User: I have a nanobody designed against an HTH hxlR-type domain-containing protein from Bacteroidota.

Target: MRHTYHDIECCAAKVALDQISGKWKPIIIFHLSAGPRRFSELWREIPRVSKKVMLEQLRQLEAATLVERTVHNGFPPEVTYHLSGKGQQLAPILQQLEQWALTHIEGVVQIS

Starting design: EVQLVESGGGLVQAGGSLRLSCVASGITIENNQIAWYRQPPGNERDWVATIFLTITGYADSVKGRFTVSRDNAKNTLYLQMNSLEPEDTATYYCWDPANKIWGQGTLVTVSS

Predicted complex (target, then binder):
């Protein structure tokens, strides 16, 4: 079955893209490129995502080992998210995709 | 092996300025997300600033007063701290999340 198999010779880019598939994963990686974030900070920076969806996206990014979280001691415990080493290697590739889209796709604007 | 060595800390009066340095070995600062953290007396370490690729990020408490930068030729990360307040008193650390390495820290004391 195609969903249980990939052909590295022709599908490696697809395997990589599957790691970041979905509406919010590239946006989360972009924000974490600017430093670690508590969940509430990250959610405030991405105002159209629901809490439930953002938690799920973060879980999937952790499972892909692109994002790590740190639990800080205290009461209540505080959790921050940051890019893993693997996520840091992927971030400049995503920046190149952004630049390509800004060049080649009409109506795309750079948000800075 | 990766090592981070901070320097430039000291005693300064409120309203003053200091520039901290973080010299890295075993990694290239240009290619890694290296961050400044600080640990106020009796508290946990708090994120201060990050520089990664062309992106900088700052904690709300230091925005407009602190500037992170790097010199790739010297493999050195800097933190320029202006308009210092007594609440900025802390040991300042460099952090490499990819290799999970902290520097030894440099103490900054801001007197009123």

How does it sit on the target?

Advisor: The structures and binding changes here are all computed, with none confirmed by measurement. Numbering is sequential along each chain, without an antibody scheme.

The binder covers a helix end and loop, target L32 to P36. Its CDR1 residue Q33 hydrogen-bonds to the backbone of target L32 and S33 and also engages target Q88. Binder W47, T50 and I55 lie along target S33 to P36, while F52 and L53 in CDR2 reach a second helix, target Q88 to Q95. In CDR3, P97 rests on target H82, and K100 forms a salt bridge with target E68.

User: What does L53->N + I55->F + G57->D do to the binder's affinity?

Advisor: It sharply lowers predicted affinity. The model cannot place this variant reliably, so its contacts are unknown. Putting a polar group against target P92, or a charge beside target A34, may be costly, but the three replacements cannot be separated.

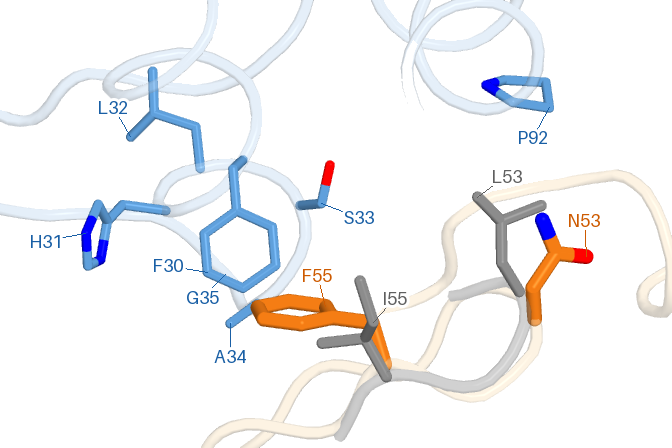
I55->F + L53->N overlaid on the earlier pose near target F30 to G35 and P92, with old side chains gray, new ones orange and target residues blue. The close-ups each come from a single predicted structure, whose polar contacts are dashed; the discussion ignores those that don't recur across predictions.

User: Would the T50->S + L53->T variant hurt the binder's grip?

Advisor: Yes, it is predicted to weaken binding, and no dependable pose emerges. Binder T50 normally lies against target A34 and G35, and binder L53 against target P92 and Q95. Shortening both plausibly removes useful nonpolar surface.

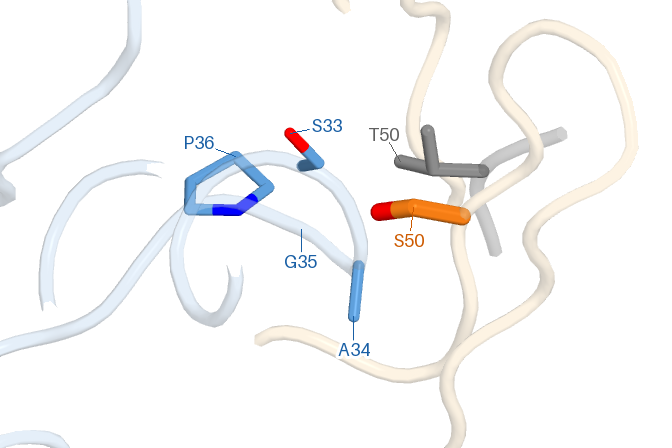
T50->S beside target S33 to P36.

User: Assess whether T28->S + I55->F + T56->V damages binding.

Advisor: It doesn't; predicted binding improves, and this becomes the working design. Binder F55 keeps isoleucine's contacts with target S33 and A34 and also reaches target F30, while binder G57 gains a backbone-to-backbone hydrogen bond with target A34. Binder position 28 still has no lasting contact, and 56 only grazes target A34. The meeting of two aromatic rings is a plausible cause, though it is not isolated.

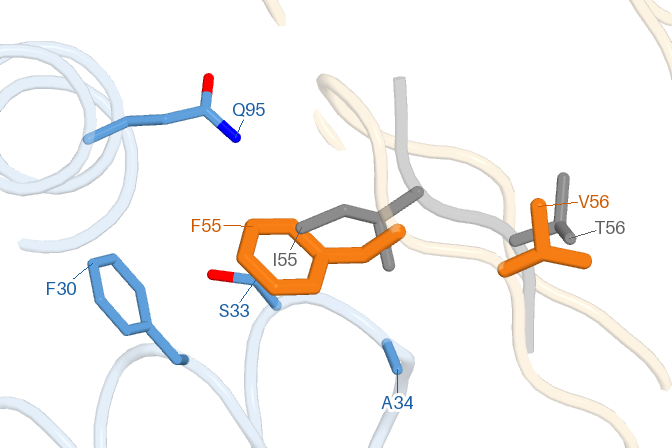
I55->F + T56->V with target F30, S33, A34 and Q95.

User: What does N32->D + F55->W do to affinity?

Advisor: It lowers it in the prediction. Binder position 32 stays marginal. The larger W55 leaves target A34 and spreads onto target A91, P92 and Q95. Binder L53 loses a contact with target A91 and binder G57 loses its hydrogen bond, suggesting crowding. Binder E44 also ends up near the like-charged target E78.

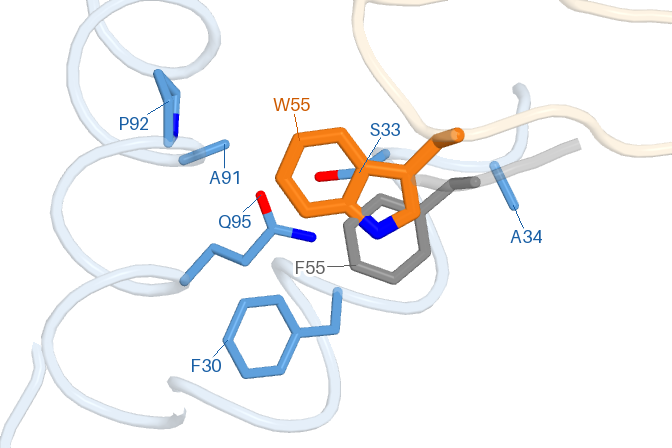
F55->W among target F30, S33, A34, A91, P92 and Q95.

User: Would F55->M + G57->L + A98->T hurt the grip?

Advisor: Yes, modelled binding weakens greatly, leaving the placement uncertain. Methionine gives up the ring against target F30, and leucine adds bulk where the binder's backbone meets target A34. Either could matter, as could threonine near target G85 and Q88.

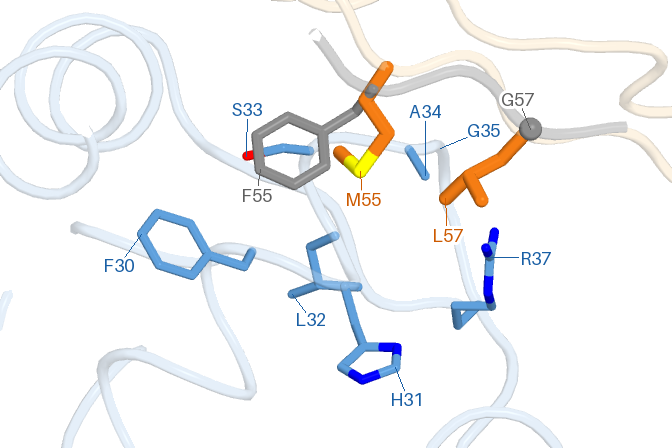
F55->M + G57->L overlaid on the earlier pose near target F30 to G35.

User: Assess whether Q33->L + F52->S damages binding.

Advisor: It does; predicted binding suffers badly, with no trustworthy arrangement to inspect. Leucine cannot make glutamine's side-chain hydrogen bonds to the target backbone, and serine is probably too small to replace a ring spanning target S33, Q88 and A91.

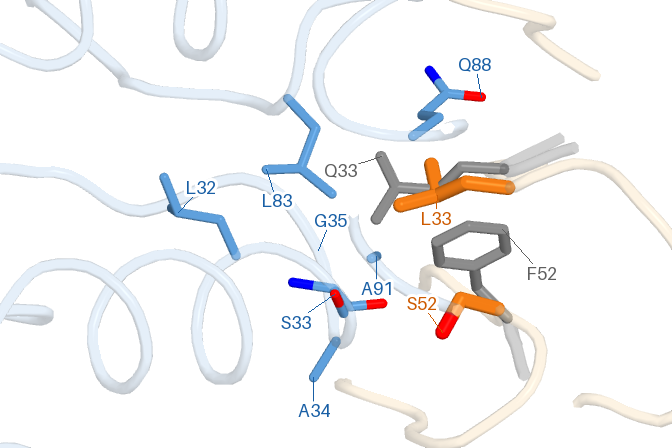
Q33->L + F52->S overlaid on the earlier pose near target L32, S33, Q88 and A91.

User: What does T54->N + F55->Y do to affinity?

Advisor: It lowers computed affinity. Binder N54 hydrogen-bonds to target Q95 just as threonine does, and binder Y55 still meets target F30, S33 and A34. However, the bond from binder G57 to target A34 disappears, perhaps because the loop shifts.

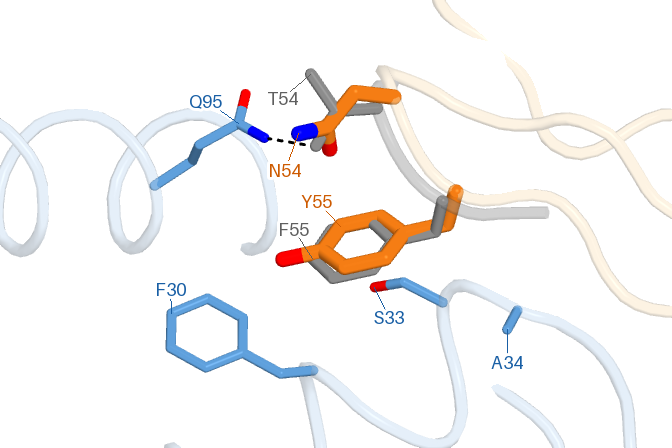
T54->N + F55->Y with target F30, S33, A34 and Q95.

User: Would P97->E hurt the grip?

Advisor: No, it is predicted to improve it, so E97 joins the working design. Proline there only skims target H82 and Q88, whereas glutamate lies against target H82 and hydrogen-bonds to it. The longer side chain seems to turn a marginal position into a useful one.

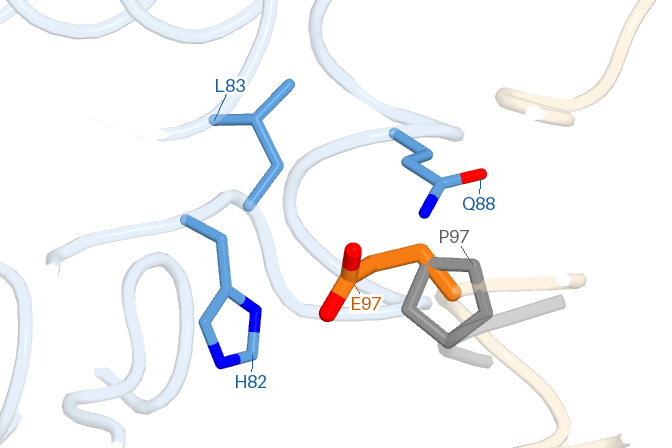
P97->E with target H82, L83 and Q88.

User: Assess whether K100->Y damages binding.

Advisor: It does; modelled binding falls steeply, and the binder has no well-defined position. Tyrosine cannot replace lysine's salt bridge with target E68. As the only replacement, it shows that this position matters, probably through its positive charge.

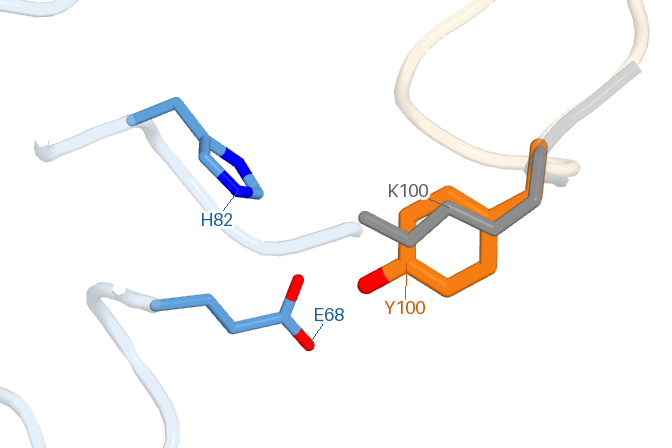
K100->Y overlaid on the earlier pose near target E68 and H82.

User: What does Q33->Y + V56->L do to affinity?

Advisor: It lowers predicted affinity. Binder Y33 still touches target Q88 but loses the hydrogen bonds to target L32, S33 and Q88. Binder T50 also slips off target G35, and binder E97 no longer rests against target H82. Since binder position 56 stays peripheral, tyrosine is the likelier cause.

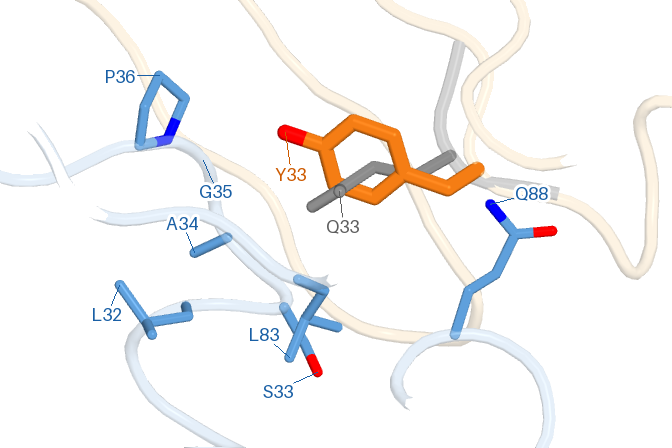
Q33->Y with target L32 to P36 and Q88.

User: Would L53->G + V56->I + A98->E hurt the grip?

Advisor: Yes, binding is expected to weaken severely, and the new contacts are unresolved. Glycine removes the side chain covering target A91, P92 and Q95, while glutamate brings bulk and charge near target G85 and Q88. Both may contribute.

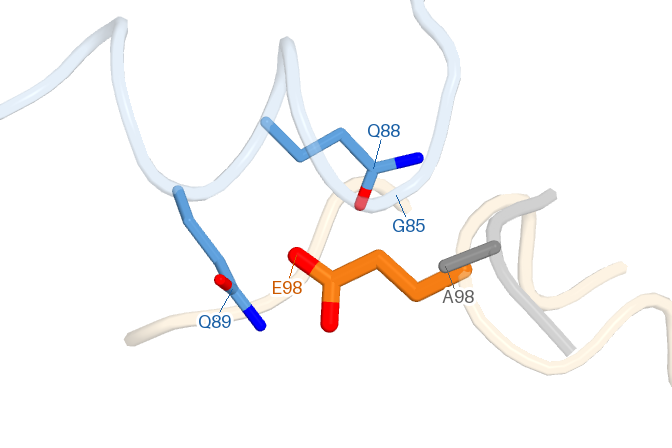
A98->E overlaid on the earlier pose near target G85, Q88 and Q89.

User: Assess whether F52->Y + F55->I + K100->R damages binding.

Advisor: It does; computed binding suffers heavily, without a settled pose. The replacements look conservative, but they add a hydroxyl to the ring near target A91, remove the ring against target F30, and reshape the charged partner of target E68. Their separate costs are unknown.

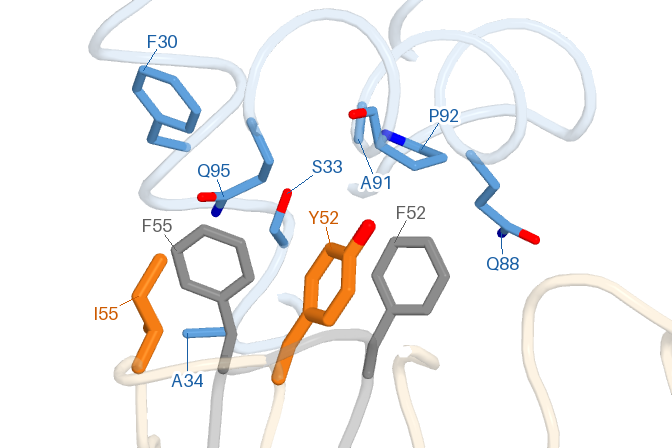
F52->Y + F55->I with target F30, S33, Q88 and A91.

User: What does T54->S do to affinity?

Advisor: Nothing meaningful; predicted affinity holds steady. Serine retains the hydrogen bond to target Q95, so threonine's methyl group appears dispensable. The working design keeps T54.

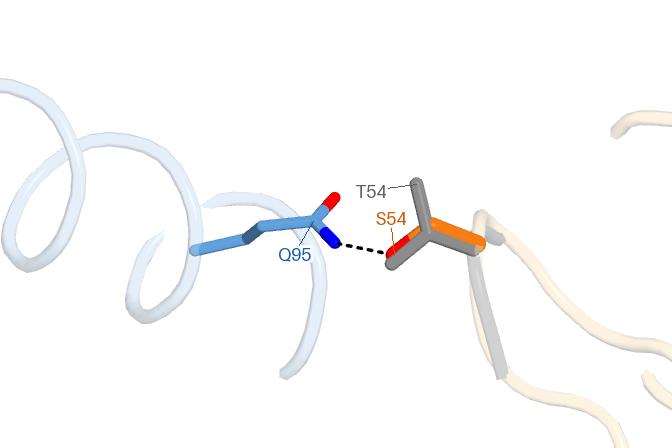
T54->S beside target Q95.

User: Would L53->I + E97->Y + A98->F hurt the grip?

Advisor: Yes, the predicted loss is large. Binder I53 holds target P92 but loses target A91 and Q95. Binder Y97 lies against target P36 and H82 without glutamate's hydrogen bond, and binder F98 presses on target G85, which alanine only brushes. Poorer coverage of the helix or the added bulk could explain it.

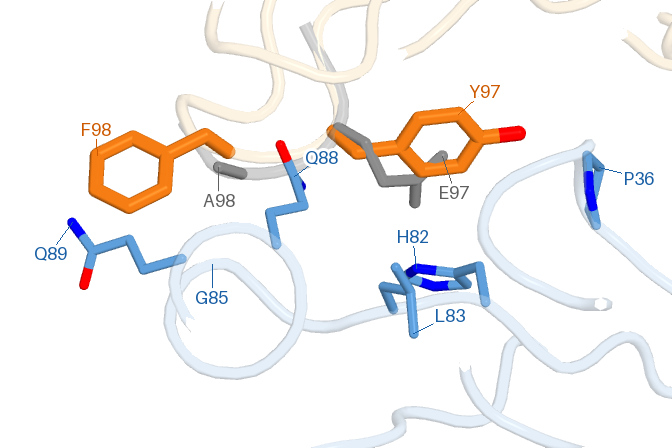
E97->Y + A98->F with target P36, H82, G85 and Q88.

User: Assess whether T54->N alone damages binding.

Advisor: It doesn't; modelled binding is stable, and T54 stays. Asparagine also hydrogen-bonds to target Q95. This suggests that tyrosine caused the earlier loss with T54->N + F55->Y, although the working design has since changed at position 97.

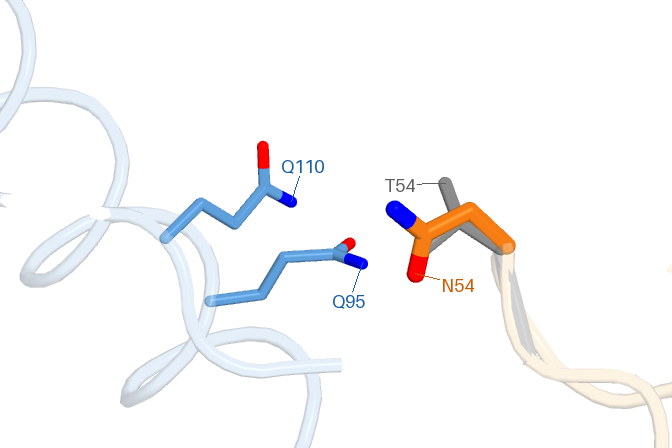
T54->N with target Q95 and Q110.

User: What does T50->N + E97->F do to affinity?

Advisor: It raises predicted affinity, and both replacements enter the working design. Binder N50 keeps threonine's contacts with target A34 and G35 and adds hydrogen bonds to the backbone of target S33 and A34. An amide suits a helix end, where backbone carbonyls often lack partners. Binder F97 gives up the hydrogen bond to target H82 but lays its ring against both target H82 and P36. Either replacement, or both, may supply the gain.

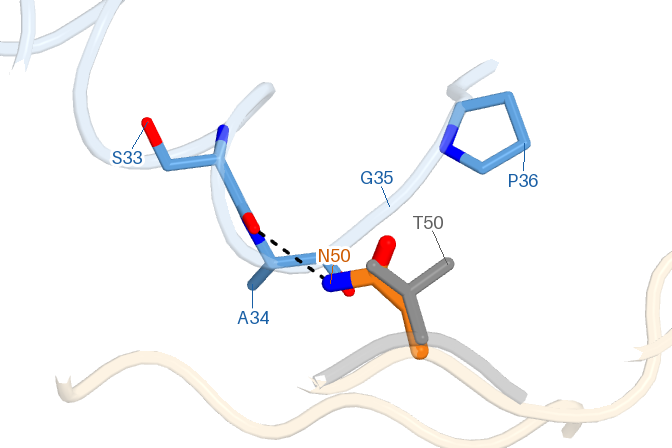
T50->N beside target S33 to P36.

User: Would L53->P + F55->I + F97->P hurt the grip?

Advisor: Yes, expected binding drops sharply, and the model finds no convincing fit. Two contacting rings go, along with the leucine on target A91, P92 and Q95. The prolines may also distort their loops.

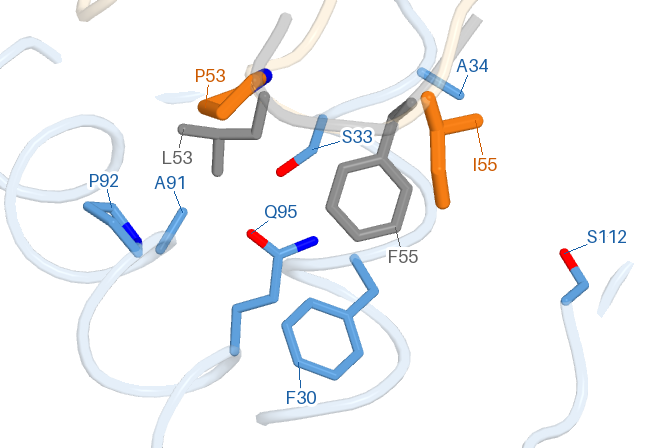
L53->P + F55->I overlaid on the earlier pose near target F30, A91, P92 and Q95.

User: Assess whether N50->R damages binding.

Advisor: It does; predicted binding is far weaker, and the binding geometry becomes unclear. Asparagine fits closely against target S33 to G35, where a long, charged arginine probably lacks room.

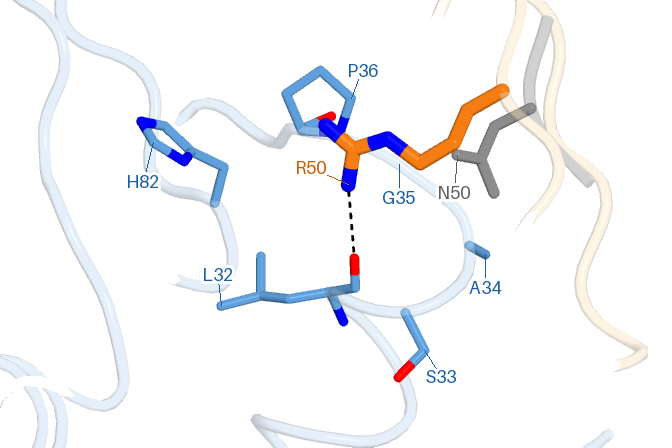
N50->R with target L32 to P36 and H82.

User: What does Q33->H + F55->S do to affinity?

Advisor: It greatly lowers computed affinity, with no reliable complex to examine. Histidine may not reach the backbone of target L32 and S33 as glutamine does, and serine removes the ring that meets target F30.

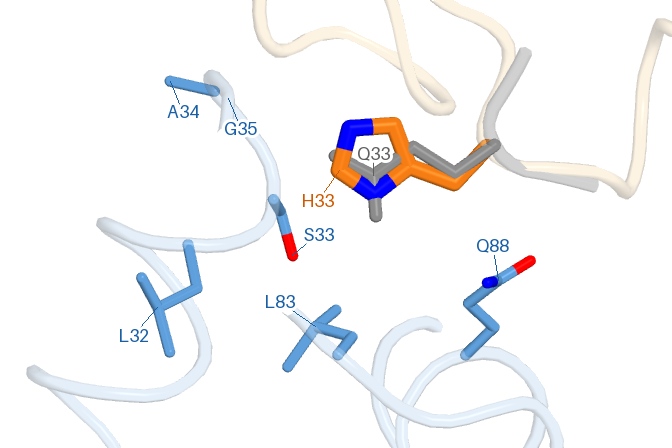
Q33->H overlaid on the earlier pose near target L32, S33 and Q88.

User: Which design comes out best, and what does this target want?

Advisor: The best carries T28->S + T50->N + I55->F + T56->V + P97->F. It is predicted to bind far better than the start, with a confidently modelled interface.

Final design: EVQLVESGGGLVQAGGSLRLSCVASGISIENNQIAWYRQPPGNERDWVANIFLTFVGYADSVKGRFTVSRDNAKNTLYLQMNSLEPEDTATYYCWDFANKIWGQGTLVTVSS

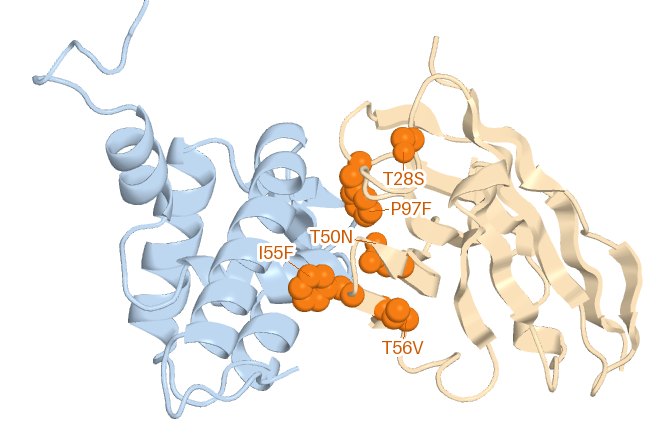
The final complex, with the target pale blue, the binder pale orange and side chains that differ from the start as orange spheres.

The predictions favor amides, binder Q33 and N50, that hydrogen-bond to the backbone at the helix end, target L32 to A34. Around them they favor fitted nonpolar side chains: binder F52 and L53 against the target helix from Q88 to Q95, and binder F55 reaching target F30. Binder position 97 does well engaging target H82, through glutamate or, alongside N50, a phenylalanine that also covers target P36. Binder K100 supplies the charge opposite target E68, and binder position 54 accepts threonine, serine or asparagine as a partner for target Q95.

On the binder, the predictions argue against arginine at 50 and tyrosine at 100. They also disfavor replacing Q33, F52, L53 or F55, or enlarging G57 or A98, although that evidence comes only from variants with several replacements.